The target is a DUF5659 domain-containing protein from Blautia.

Target sequence: MQKKFQKAGLIKMNDLKLNKELYKYEDIILVTKVFSHLALIEVEEDNNYWKCRFKNCRYNTEQTELEFENYLIDYINSKGRKNDHL

Starting binder sequence: MKTKEELVEILKKRREESGGSSGAVHLFAPKVKDTDMKETAIEALKEMYDKGYIEEVTLKMAIDIIKSN

Backbone model:
Amino acid sequence: MQKKFQKAGLIKMNDLKLNKELYKYEDIILVTKVFSHLALIEVEEDNNYWKCRFKNCRYNTEQTELEFENYLIDYINSKGRKNDHL
Amino acid sequence: MKTKEELVEILKKRREESGGSSGAVHLFAPKVKDTDMKETAIEALKEMYDKGYIEEVTLKMAIDIIKSN
């Protein structure tokens, strides 16, 4: 553990985990395209998670991950009825 | 069509509901189709920054997304 946690090379900034029960692949991919000017975002499937790796970030990687997740959550909430056909 | 003041109030409310983290980028980037709305969205984000509700890096990212669309 280093003092200045949040060192770019050690923290989980290379791997954002999104629970498959809460997030759909199609929504994640849409948001990766929205963020395409800010980072190269690679999505890998795990048993329970969509794992998102952020590369070549234009700005701070940790902040980019936070904004990506916030955007995704807000996007899903704003169109929830569309996904449920409700 | 929303005014800058309406967008600022929307962003403030969402920030409060999310515990200080807002989806401001979401409101402006992929859903802003009108060139006039892009400028209004950017001005709203600048006001959010001026008032201390969002950080400078957040403002820069949001503007970049809005302009790239």

Every structure and every statement about binding below comes from computation, not from experiment.

## Positions 14, 58 and 64

How does R14->S + T58->I + D64->E compare with the starting binder, the first baseline? In the binder's fourth helix, T58 hydrogen-bonds to target E67, while D64 forms a salt bridge with target R58, hydrogen-bonds to Y59 and rests against L38 and Y59. Binder R14, in the first helix, has no lasting contact.

The mutant is predicted to diminish binding greatly, and it has no reliable placement on the target. Isoleucine lacks threonine's hydroxyl and glutamate moves the charge outward, so either could disturb the polar contacts. The baseline stays.

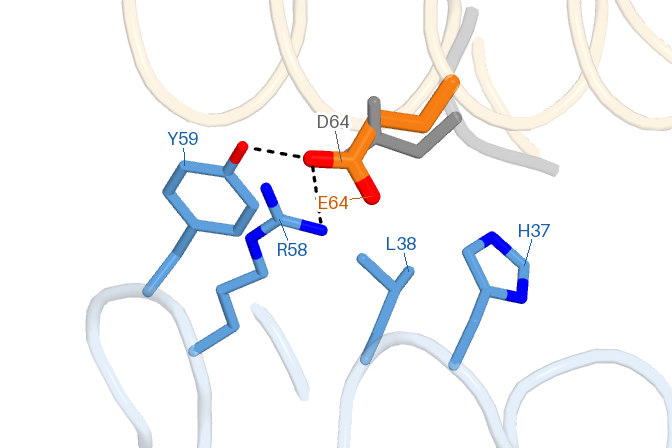
D64->E near target H37, L38, R58 and Y59, with the old side chain gray, the new one orange and target residues blue. Each close-up shows one of several predicted models, with close polar atoms joined by dashes; a bond that most other predictions lack is treated as absent in the text.

## Positions 14, 26 and 64

What follows from R14->T + H26->Y + D64->Q? Binder H26, in the second helix, lies against target Y71 and D74. D64 pairs with target R58, and R14 has no regular partner.

A large drop in binding is predicted, with no trustworthy model of the complex. Glutamine cannot form the salt bridge and tyrosine needs more room than histidine, though their effects cannot be separated. Nothing is kept.

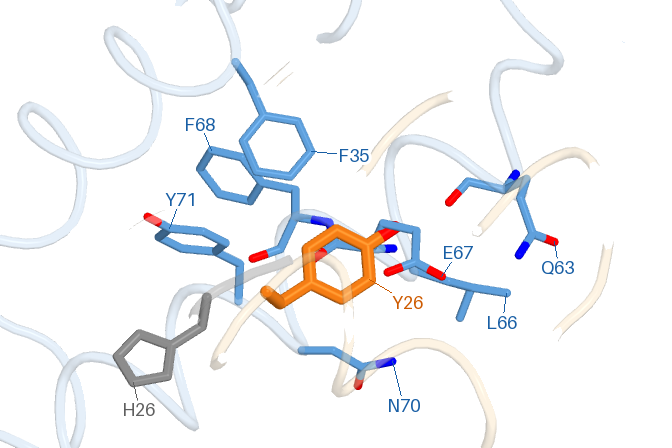
H26->Y laid onto the baseline's pose, near target F35, E67, N70 and Y71.

## Positions 14, 30 and 58

What does R14->E + P30->K + T58->F do? Binder P30, in the second helix, touches target Y71, T58 bonds to target E67, and R14 holds nothing steadily.

These changes are predicted to diminish binding sharply, leaving the binder's position uncertain. Putting a bulky, nonpolar ring where a hydroxyl meets E67 is one plausible cause. The baseline stands.

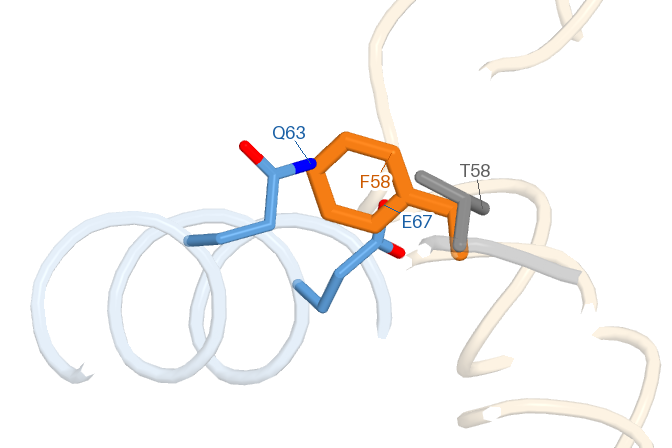
T58->F laid onto the baseline's pose, beside target Q63 and E67.

## Position 34

Does D34->E matter? This aspartate in the binder's second helix has no consistent contact with the target.

The change is predicted to diminish binding severely, and no dependable pose emerges. The contacts do not explain why one extra methylene has such an effect, and the baseline keeps D34.

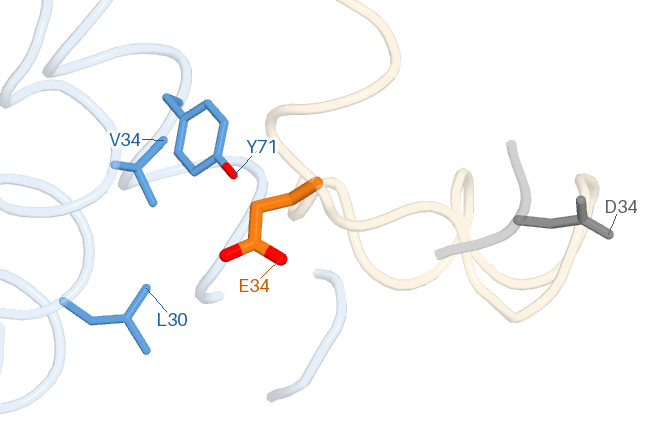
D34->E laid onto the baseline's pose, near target L30, V34 and Y71.

## An amide at 64

How does D64->N fare alone? The binder's aspartate engages target R58 through its charge and Y59 through a hydrogen bond.

Predicted binding falls steeply, and the model cannot place the binder with confidence. Asparagine is nearly the same size and can still hydrogen-bond, so the missing negative charge beside R58 is the likeliest cause. D64 stays.

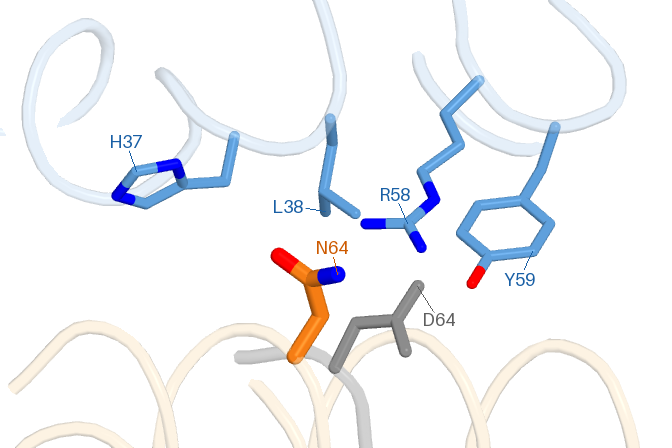
D64->N with target H37, L38, R58 and Y59.

## Methionine at 64

And what of D64->M? Besides its polar bonds, binder D64 leans on target L38 and Y59.

Methionine is predicted to diminish binding, though less than asparagine does, and its pose is also uncertain. It gives up the salt bridge too, but its greasy side chain might recover something against L38 and Y59. The baseline is unchanged.

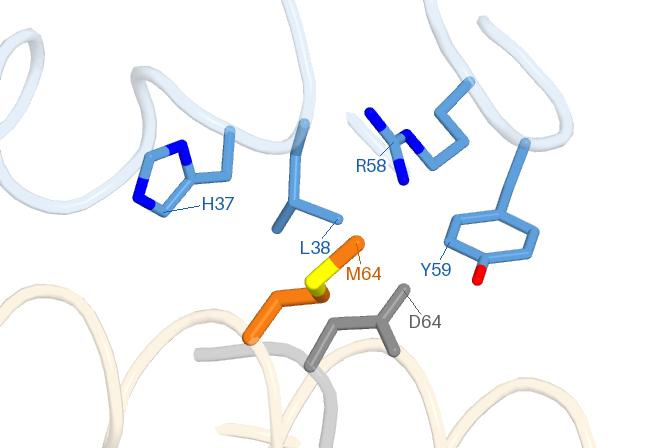
D64->M with target H37, L38, R58 and Y59.

## Positions 60 and 65

What happens with K60->Q + I65->L, both in the binder's fourth helix? K60 lies along target Y59, and I65 sits on a hydrophobic patch formed by target V34, F35 and L38.

The pair is predicted to diminish binding. Both new residues touch the same partners as before, so the contacts offer no clear reason. Leucine's different branching may fit the patch less well, or the lysine's charge may matter. Neither is kept.

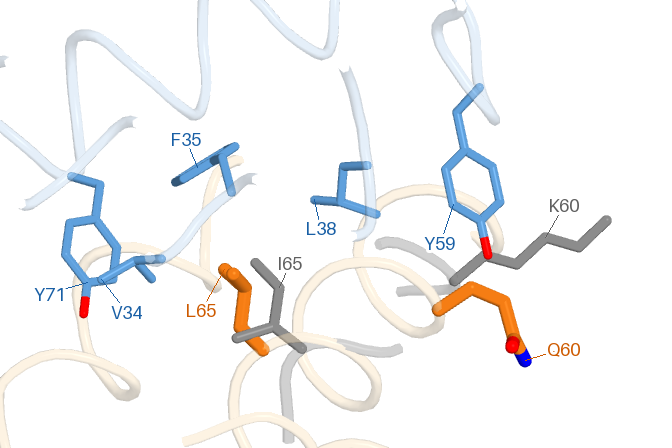
I65->L and K60->Q among target V34, F35, L38, Y59 and Y71.

## Positions 22, 57 and 64

What comes of S22->G + V57->K + D64->K? Binder S22, in the second helix, only grazes target E67, N70 and D74. V57, in the fourth, rests on target Y59 and Q63, and D64 pairs with R58.

The mutant is predicted to diminish binding heavily and yields no credible pose. Lysine at 64 would face a like charge in R58, although glycine could also loosen the helix and lysine at 57 replaces a compact nonpolar group. The baseline holds.

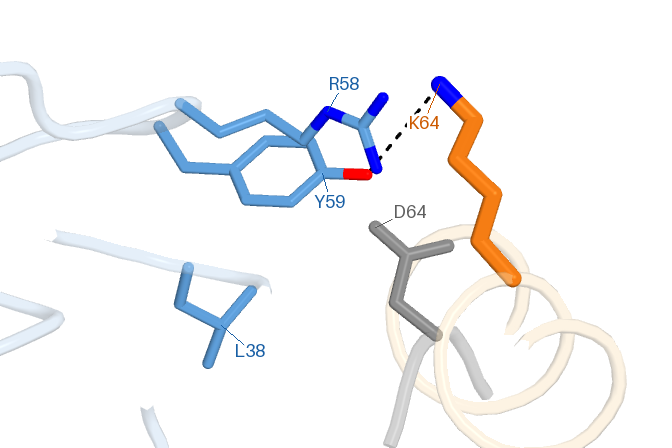
D64->K with target L38, R58 and Y59.

## Positions 12, 27 and 57

How does K12->L + L27->A + V57->I turn out? Neither K12, in the binder's first helix, nor L27, in its second, holds a steady contact. V57 touches target Y59 and Q63.

This combination is predicted to boost binding and becomes the baseline. I57 keeps valine's partners, L12 stays clear of the target, and A27 now meets target Y71. Binder H26 gains target F35, while P30 leaves Y71. The small alanine may let the second helix settle differently against these aromatic rings, but the three changes share the credit.

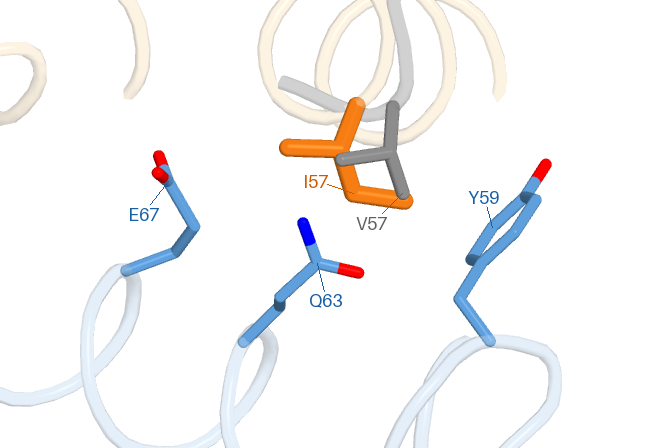
V57->I with target Y59, Q63 and E67.

## Positions 30 and 34

What does P30->K + D34->E do to this baseline? Binder P30 now rests on target V34, while binder D34 still has no regular partner.

Together they are predicted to boost binding, and both are carried forward. K30 keeps the contact with V34, E34 makes no lasting one, and binder K31 gains a salt bridge to target D84. Replacing proline may regularize the helix, and lysine and glutamate one turn apart could stabilize it. Both changes appeared earlier in mutants that fared much worse, D34->E on its own, so the surrounding sequence seems to matter.

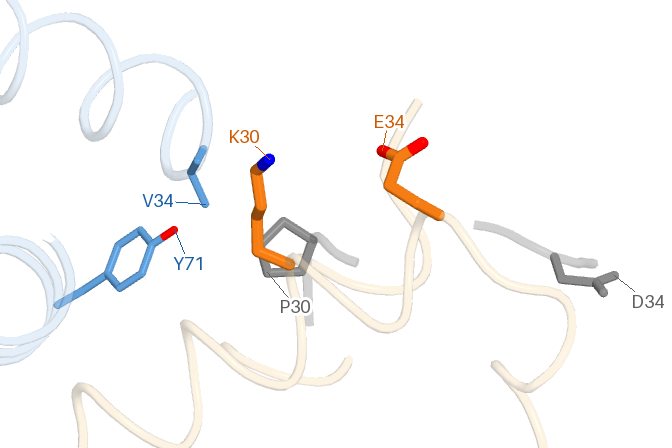
P30->K and D34->E near target V34 and Y71.

## Position 27

What if A27->L restores the original leucine? The binder's alanine sits against target Y71.

The reversal is predicted to diminish binding greatly. L27 reaches target Y71, D74 and Y75, and binder S21 and the backbone of A24 gain hydrogen bonds to D74, yet H26 loses F35. The larger side chain probably shifts the helix into a poorer position despite the added contacts. A27 stays, and this result suggests it contributed to the earlier gain.

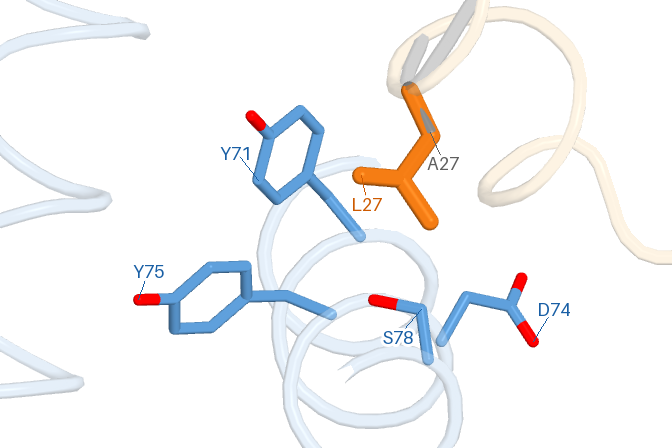
A27->L with target Y71, D74, Y75 and S78.

## Position 68

Does S68->N make a difference? This serine, in the loop at the binder's end, touches target H37.

Asparagine is predicted to diminish binding. It still touches H37 and adds no new partner, so the cause is unclear, though the site may suit a smaller side chain. The serine is retained.

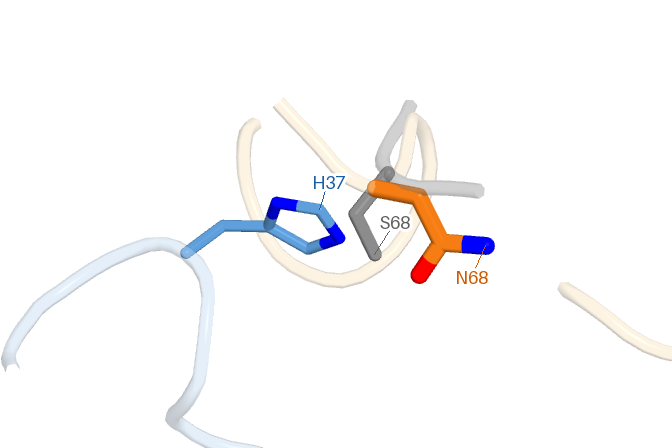
S68->N beside target H37.

## Positions 21, 61 and 64

What is the effect of S21->Y + M61->H + D64->H? Binder S21, in a loop, brushes target N70. M61, in the fourth helix, nestles among target L38, Y59, T64 and E67, and D64 bonds to R58 and Y59.

The prediction is a large loss of binding, with no well-defined complex. Histidine at 61 puts a rigid, polar ring in place of a flexible hydrophobic chain, and histidine at 64 removes the negative charge. Either could contribute, as could the tyrosine. All three are dropped.

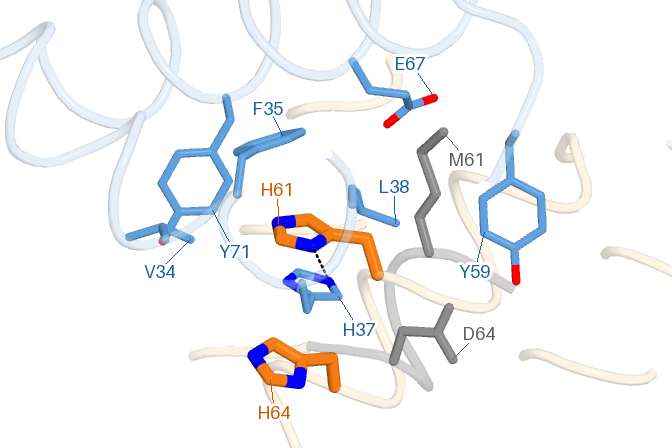
M61->H and D64->H among target V34, F35, H37, L38, Y59, E67 and Y71.

## Positions 14 and 17

How about R14->Y + E17->D in the binder's first helix? R14 skims target D84 and L86, and E17 skims target N83.

Predicted binding is essentially unchanged. Y14 grazes the same residues as the arginine, and D17 grazes target R81. Such light contacts with the target's tail probably contribute little either way, and the baseline stays.

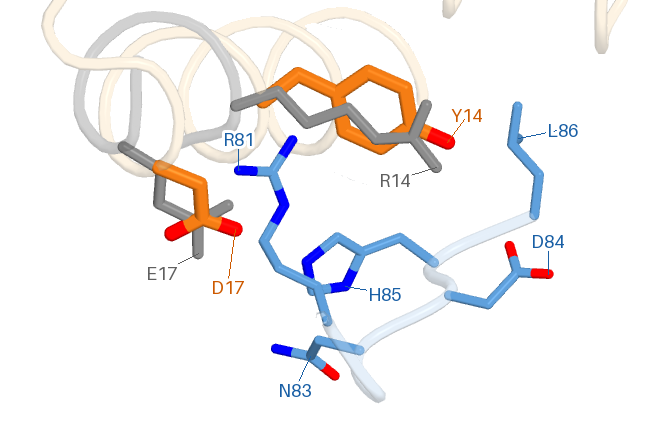
R14->Y and E17->D near target R81, N83, D84, H85 and L86.

## Positions 24 and 64

Where does A24->L + D64->E lead? Binder A24, in the second helix, makes only slight contact with target D74, while D64 engages L38, R58 and Y59.

This mutant is predicted to diminish binding by a wide margin. Yet E64 keeps the salt bridge and hydrogen bond and adds target H37, L24 still only grazes D74, and binder K31 gains a hydrogen bond to the backbone of target D84. The contacts do not account for the loss. Glutamate may be too long for a relaxed fit, or leucine too bulky at 24. Neither change is kept.

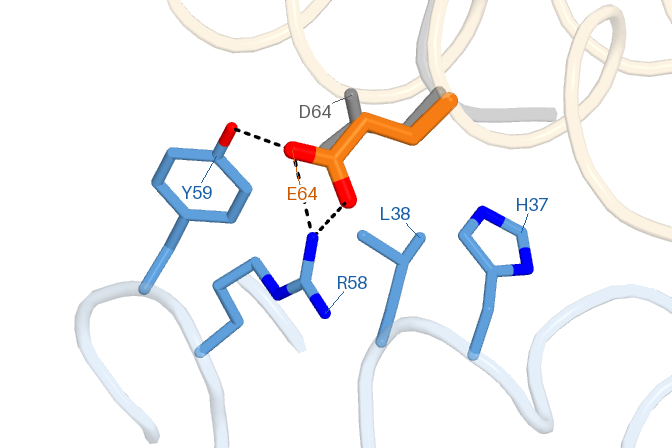
D64->E with target H37, L38, R58 and Y59.

## Position 50

What does the charge reversal D50->K do? The aspartate lies in the binder's third helix, with no stable target contact.

The change is predicted to boost binding, and this mutant becomes the baseline. K50 has no stable contact either, but binder I65 picks up target F35, a partner it also had in the starting design. The effect is presumably indirect, perhaps through the binder's overall charge or the arrangement of its helices.

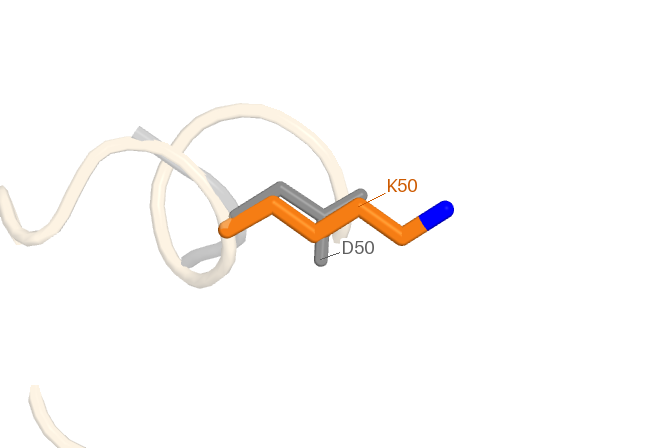
D50->K, with no target residue close enough to be drawn.

## Positions 14, 26 and 31

How does R14->H + H26->M + K31->H perform? Binder R14 brushes target N83. H26 now lies against target F35 and Y71 and hydrogen-bonds to E67. K31, also in the second helix, bonds to the backbone of target N83 and touches L86.

The mutant is predicted to diminish binding strongly. M26 touches E67 and Y71 but loses both the hydrogen bond and F35. H31 trades lysine's contacts for target H85, H14 grazes D84 and H85, and binder I65 also loses F35. Losing two hydrogen bonds and the hold on F35 is a likely explanation, though no single change can be blamed. The baseline stands.

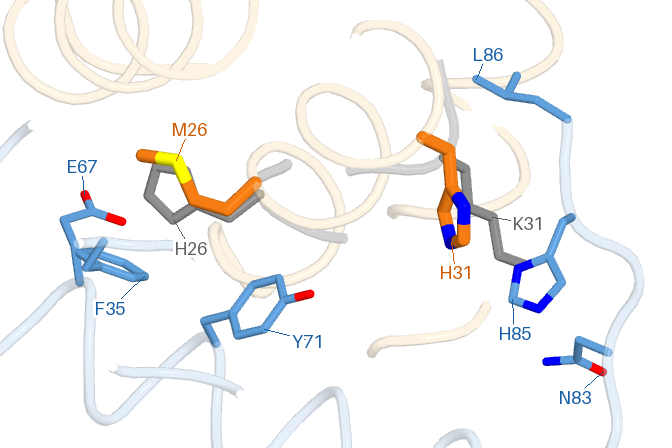
H26->M and K31->H with target F35, E67, Y71, N83, H85 and L86.

## What this target favors

The best design carries K12->L + L27->A + P30->K + D34->E + D50->K + V57->I. It is predicted to bind far better than the starting binder, and its interface is modelled with confidence.

Final binder sequence: MKTKEELVEILLKRREESGGSSGAVHAFAKKVKETDMKETAIEALKEMYKKGYIEEITLKMAIDIIKSN

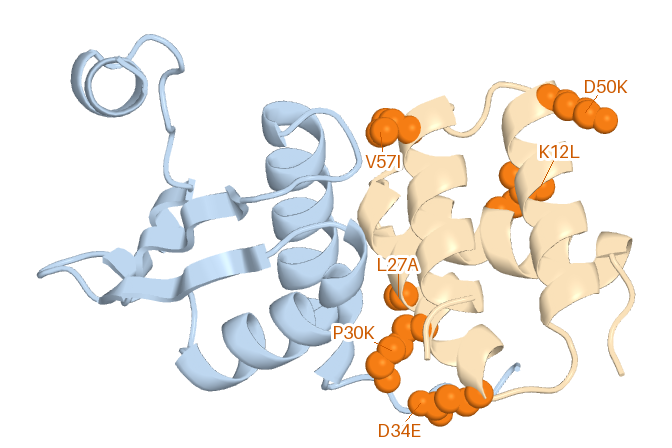
The final complex, with the target pale blue, the binder pale orange and the side chains that differ from the start as orange spheres.

In the binder's fourth helix, the predictions favor aspartate at 64, facing target R58 and Y59. Every mutant that replaces it fares worse, including the two that change nothing else. Around it, they favor hydrophobic I57, M61 and I65 covering target V34, F35, L38 and Y59, with K60 along Y59, a hydroxyl at 58 for E67 and a small serine at 68 beside H37. Apart from 64 and 68, these preferences rest on mutants with several changes.

In the second helix, the predictions favor a small alanine at 27 against target Y71, and histidine at 26, which combines ring packing on F35 and Y71 with a hydrogen bond to E67. Binder S22 bonds to target E67 and N70, and K30 rests on V34. The target's tail is held by binder K2, I10, F28 and K31 around L86, and by a salt bridge from E17 to R81, though none of these is tested alone. Lysine at 50 is favored despite lying away from the interface.

The predictions argue against removing the charge at 64, adding bulk at 27 or 68, and giving up the hydrogen bonds to target E67. They also show that extra contacts need not mean a better design.